Reading side-chain changes in a minibinder against a CinA family protein

The surface this minibinder covers on its target, a CinA family protein from Ezakiella, is formed by helices at both ends of the chain, a neighboring strand and nearby loops. All structures and binding effects described here are computed, and none has been measured.

Target sequence: MDALDLICKEIVDTAIKKELTISTAESFTAGLIASSIARIPGASNVLYGGAVTYMVEAKTMFLGIPRDYINIHGVVSKNVANQMAIQIRKKTVSDFGIGTTGYAGPGEEAGHVFVSIADENKVYNLEMNLSLSRNMVRLTASKAVLKKLLSIIREV

Starting binder: SKKMTVKEYMEEFNKLAKEAIKNAGDPKKAKEIAEKIIRVLLDFLDVVKDDKLMVRTFNVIDKLLEYPDNIEILKKAFKDQEEIGEEVLKEQ

In silico complex, binder last:
Amino acid sequence: MDALDLICKEIVDTAIKKELTISTAESFTAGLIASSIARIPGASNVLYGGAVTYMVEAKTMFLGIPRDYINIHGVVSKNVANQMAIQIRKKTVSDFGIGTTGYAGPGEEAGHVFVSIADENKVYNLEMNLSLSRNMVRLTASKAVLKKLLSIIREV
Amino acid sequence: SKKMTVKEYMEEFNKLAKEAIKNAGDPKKAKEIAEKIIRVLLDFLDVVKDDKLMVRTFNVIDKLLEYPDNIEILKKAFKDQEEIGEEVLKEQ
Repeated sequence: MDALDLICKEIVDTAIKKELTISTAESFTAGLIASSIARIPGASNVLYGGAVTYMVEAKTMFLGIPRDYINIHGVVSKNVANQMAIQIRKKTVSDFGIGTTGYAGPGEEAGHVFVSIADENKVYNLEMNLSLSRNMVRLTASKAVLKKLLSIIREV
Repeated sequence: SKKMTVKEYMEEFNKLAKEAIKNAGDPKKAKEIAEKIIRVLLDFLDVVKDDKLMVRTFNVIDKLLEYPDNIEILKKAFKDQEEIGEEVLKEQ
């Protein structure tokens, strides 16, 4: 068991007790967040499901985010991450939606990522610059947003 | 649940770290104490703003999860966490 498994176990246990559901819209994490939740026994009571919107067009096709909005703000931006979280939550009628977009690497922008959580009232956003390998960027961003989610659901 | 200062988190961490070293010879107690430390560190992450310090804190949590009764690994992980706590205090 590592920190990600522990965080996800706490999320699933807490969400079951509080009758909360979670949905995901993932770009660079590409299903890692949903998969990490699904590893935990009882996840079928908590994880509604999600979408992997890896290419720009998938964000429009699956989530309804307008092409003009993406063009104006950039596909890797606070704005697009927020909309990913908002739209997946809305479409699934879940309590929380998670959105992730960013540059996992390699390249000049490697490690620059945005992760978002949307609930009924507000959107939480984390911007990070992670000097890590491609897969460690994906893993670390997943841990960070899930740790933030755990803190949020404990307050409900 | 209750928001604590960085100093208060590190005081609780230091108390539990001493207890962990004292009980390293008892695997059941070592695991129980490691679990308490991990919960303090998960809460501590709520007050960490620096991405590199966040990553280092996750690494300490991983060591506690994998090696809860290994005194050599724990001493090194606890020293790392003391340094992390000092760095977070400088951010304030």

The binder's second and third helices make most of the contact. Each candidate is built on the best design so far, called the template, and compared with it. Changes always refer to binder residues.

We begin with R39->S + L45->A + I61->V. In the second helix, R39 forms a salt bridge with target E10 and L45 rests on target K147; in the third, I61 rests on target A3. With these changes, the modelled complex seems far more loosely bound. No reliable pose emerges. All three side chains shrink, plausibly giving up both charge pairing and packing.

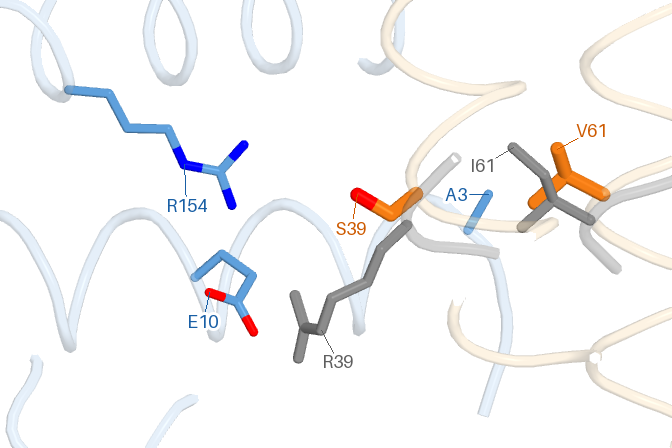
R39->S and I61->V near target A3, E10 and R154, with old side chains gray, new ones orange and target residues blue. Here and below, any dashes link polar atoms that lie close in one sampled model; the text follows the consensus of the predictions, so the two can differ.

Next comes L42->D + D46->Y. L42 packs against target I7 and K147, while D46 makes a salt bridge to that lysine and a hydrogen bond to target S151. Taken together, the changes are predicted to strongly disfavor binding. The binder's placement becomes uncertain. Burying an acid where leucine sat is probably costly, as is losing the lysine's existing partner.

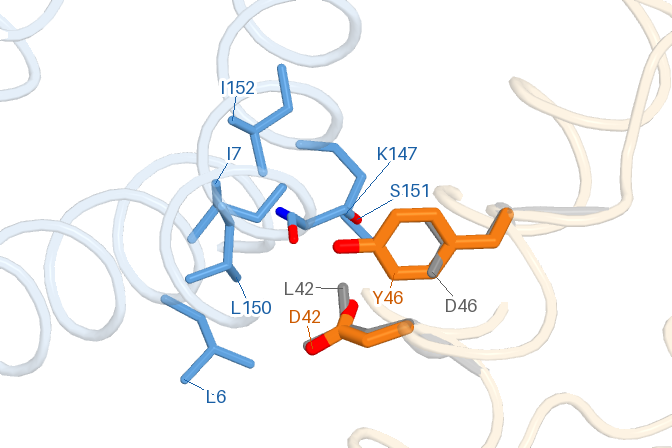
L42->D and D46->Y laid onto the template's pose, near target I7, K147 and S151.

In I38->V + E66->L, the isoleucine only grazes target L6 and the glutamate has no lasting contact. This variant is predicted to bind better. V38 still grazes the leucine, L66 brushes target M1, and binder D62 gains a salt bridge to target K143 while nearing target D2. A subtle resettling may explain the gain, though neither change can be credited alone. This becomes the template.

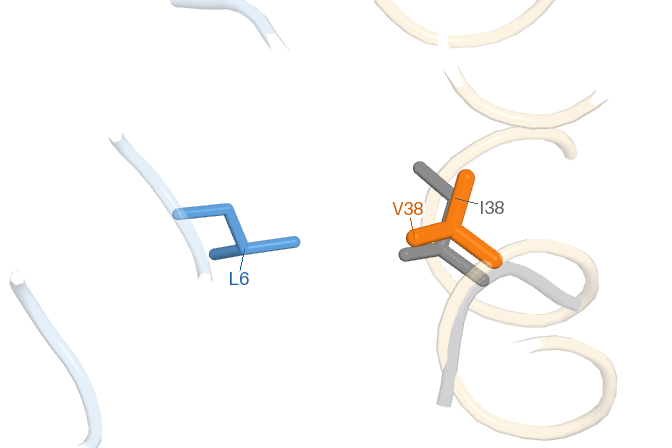
I38->V beside target L6.

L42->W + D46->N revisits the leucine and aspartate that meet target K147. By the calculation, the pair appears to compromise binding severely. W42 extends to target L150 but loses the backbone hydrogen bond to K147, and N46 offers that lysine a hydrogen bond in place of a salt bridge. Extra bulk and lost charge may both contribute.

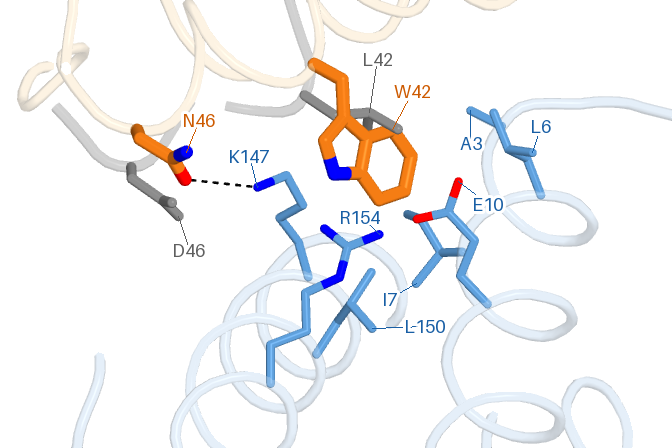
L42->W and D46->N near target I7, K147 and L150.

D51->F + M54->F alters the third helix. D51 touches target M128 and L130 and hydrogen-bonds to the backbone of target N129; M54 lies against target M128 and A144. Predicted binding deteriorates sharply versus the template. The model finds no dependable pose. Phenylalanine's side chain cannot make that hydrogen bond, and a rigid ring may fit poorly where flexible methionine sat.

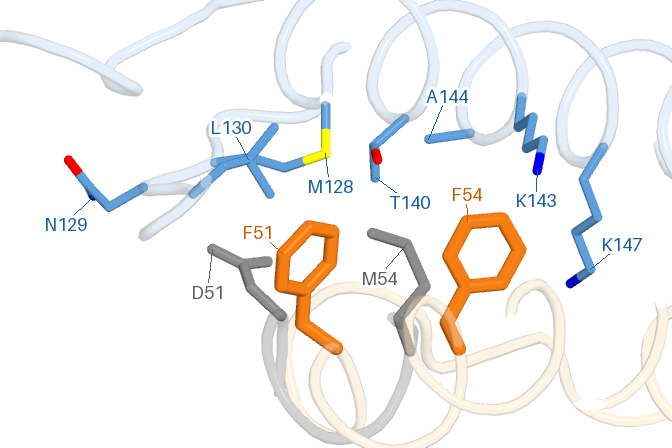
D51->F and M54->F near target M128, N129, L130 and A144.

L42->F + V55->A replaces the leucine on target I7 and K147 and a valine on target L132. Following these changes, the binder is expected to bind more weakly. F42 keeps the leucine's contacts and adds target L6, whereas A55 leaves L132 and just brushes target T140. Lost valine packing or a crowded ring could be responsible.

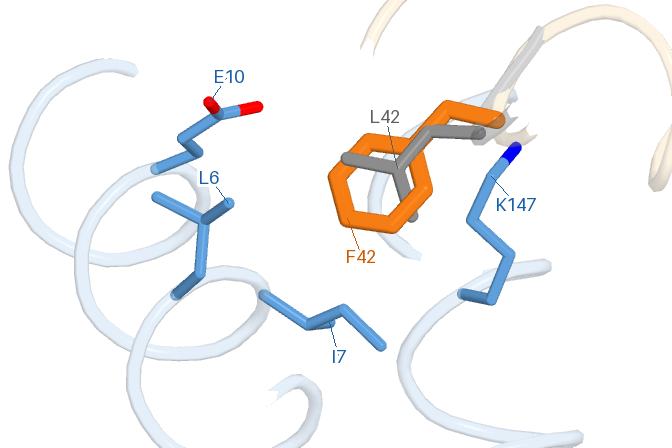
L42->F near target L6, I7, E10 and K147.

Now consider K3->E + D51->R + L65->M. K3 skims target E155, D51 holds the target strand at N129, and L65 covers target D2 and L6. The computed complex seems much more loosely bound. E3 makes no stable contact, M65 adds target M1, and R51 retains only its packing on target M128. The missing hydrogen bond to the strand is a plausible cause.

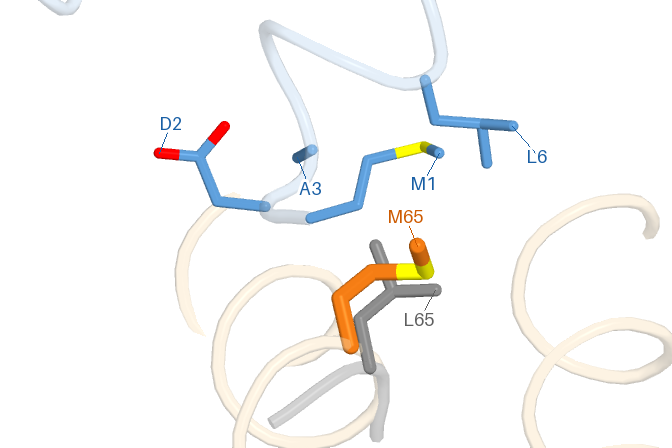
L65->M near target M1, D2, A3 and L6.

L45->F + F58->W enlarges a residue that lightly touches target K147 and another that lies on target K143. As a pair, the changes are predicted to disfavor binding heavily. F45 packs on the lysine and W58 also reaches target A3 and I7, but binder M54 loses target A144. The larger rings may prop the surfaces apart.

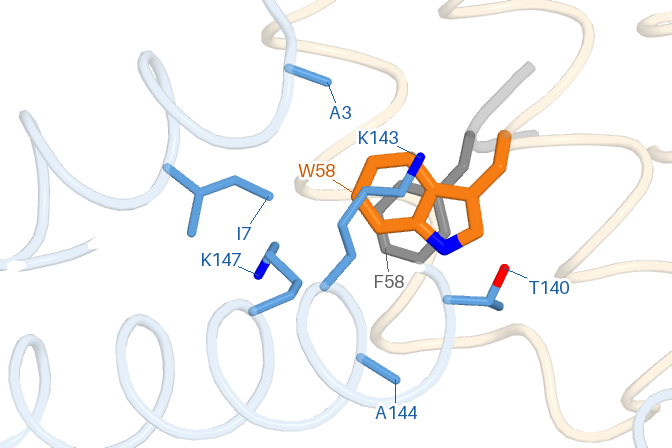
F58->W near target A3, I7, K143 and A144.

In E35->I + I61->A + E91->Q, neither glutamate has a persistent target contact, and I61 sits against target A3. The variant is predicted to bind better. I35 packs on target M1 and L6, A61 only skims A3, and Q91 stays clear. Binder V38 now packs on L6, and binder L65 on M1 and A3. Fuller nonpolar coverage of the target's N-terminus is the likely benefit, and all three changes enter the template.

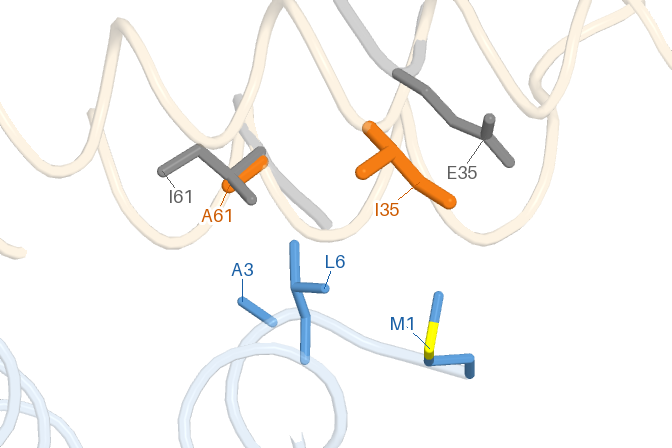
E35->I and I61->A near target M1, A3 and L6.

I35->K + V38->I + L66->Q works on the same region, where I35 and V38 share target L6 and L66 brushes target M1 and D2. The calculation suggests badly compromised binding. I38 still packs on L6, but K35 and Q66 lose contact, and a new salt bridge from binder D43 to target R154 does not compensate. Polar side chains seem ill suited to covering methionine and leucine.

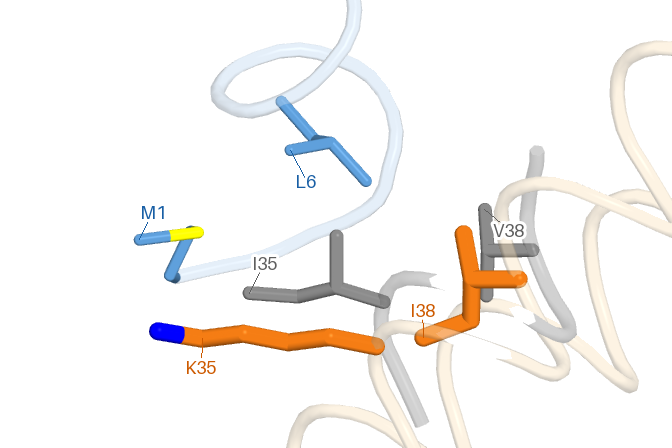
I35->K and V38->I near target M1 and L6.

R39->Q + L45->R exchanges the arginine paired with target E10 and the leucine on target K147. Predicted binding falls far below the template's. No trustworthy pose results. Glutamine cannot form the salt bridge, and the new arginine would probably face repulsion from the lysine.

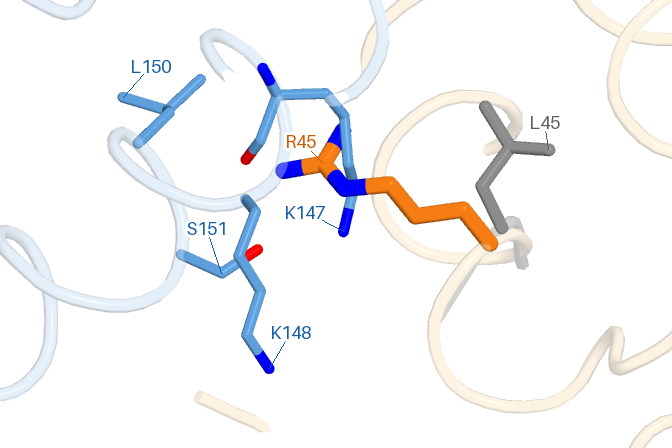
L45->R laid onto the template's pose, near target K147, K148, L150 and S151.

With K31->E + L65->F + L66->Q, the residues at stake are K31 and L66, both glancing off target M1, and L65, which spans target M1, D2, A3 and L6. The resulting binder is expected to bind more weakly. F65 keeps the same partners, E31 and Q66 disengage, and binder D43 again pairs with target R154. The contacts lost are light and do not clearly explain the decline.

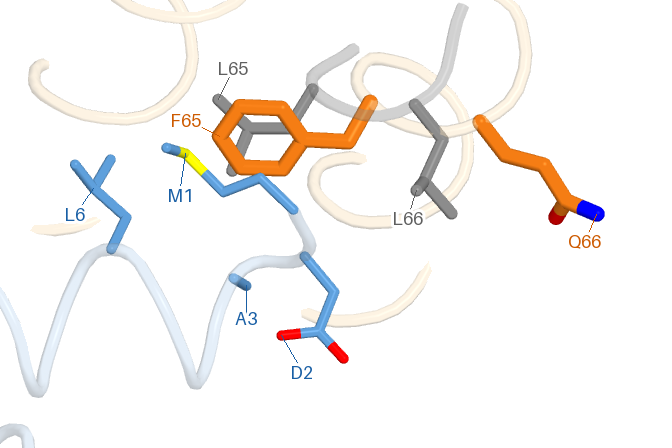
L65->F and L66->Q near target M1, D2, A3 and L6.

S1->H + D62->H + L65->E replaces a serine grazing target E155, the aspartate bonded to target K143 and the backbone of target A3, and the leucine over the target's N-terminus. The modelled complex seems far looser. The pose shifts: H1 meets target R154, H62 meets target M136, and E65 takes over the aspartate's bonds. That apparently pulls the binder out of register, since binder R39 loses target E10 and binder I35 loses target M1.

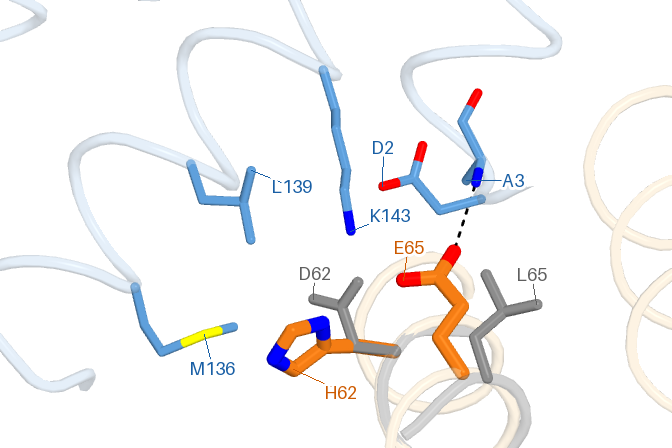
D62->H and L65->E with the old binder laid onto the new pose, near target D2, A3, M136 and K143.

In F13->L + A61->M + D80->E, only A61 touches the target, lightly, at A3. As a set, the changes appear neutral for predicted binding. M61 packs on A3, while binder L42 loses its packing on target K147 and binder D46 its hydrogen bond to target S151. Gains and losses may cancel, and the template stays.

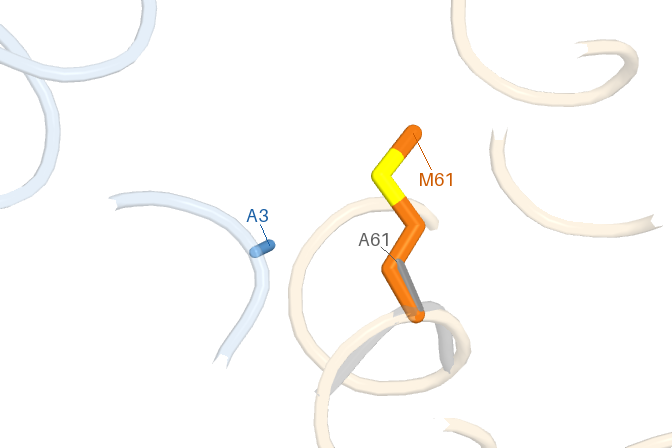
A61->M beside target A3.

D46->S + D51->N + L66->K removes the acids at target K147 and N129, along with the leucine brushing target M1 and D2. This variant is predicted to bind worse. N51 preserves the strand hydrogen bond and K66 still skims M1, but S46 only hydrogen-bonds to K147. The lost salt bridge is a reasonable suspect, as it was with asparagine there.

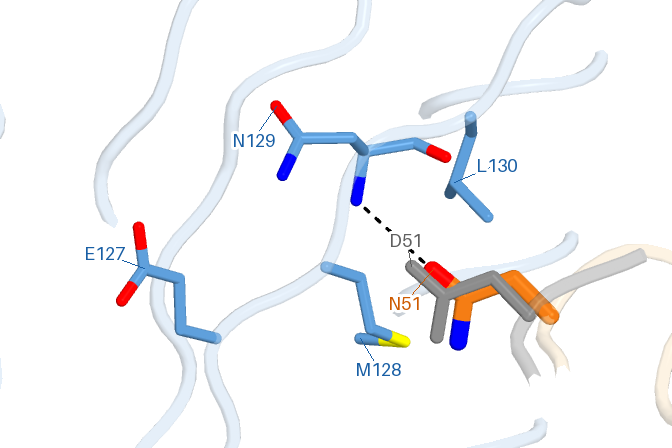
D51->N near target E127, M128, N129 and L130.

The best design carries E35->I + I38->V + I61->A + E66->L + E91->Q. It is predicted to bind far better than the starting binder, and its interface is modelled with confidence.

Final binder: SKKMTVKEYMEEFNKLAKEAIKNAGDPKKAKEIAIKIVRVLLDFLDVVKDDKLMVRTFNVADKLLLYPDNIEILKKAFKDQEEIGEEVLKQQ

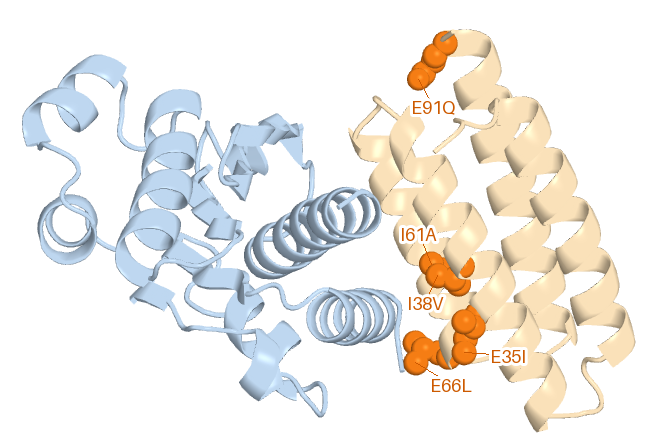
The final complex, with the target pale blue, the binder pale orange and side chains that differ from the start as orange spheres.

Because changes came in groups, single-position preferences remain inferences. The predictions favor aliphatic cover for the target's N-terminus: binder I35, V38 and L65 around target M1 and L6, with L66 at the edge and some freedom of size at position 61. In the middle, they favor binder L42 and L45 against target K147, M54 against target M128 and A144, V55 against target L132, and F58 against target K143.

Around that packing, they favor binder R39 opposite target E10, D46 opposite target K147, D62 opposite target K143, and D51 hydrogen-bonded to the target strand at N129. They argue against removing those charges, putting charges in place of the packing residues, or adding larger aromatic rings at binder positions 42, 45, 54, 58 and 65, even when the rings touch more of the target.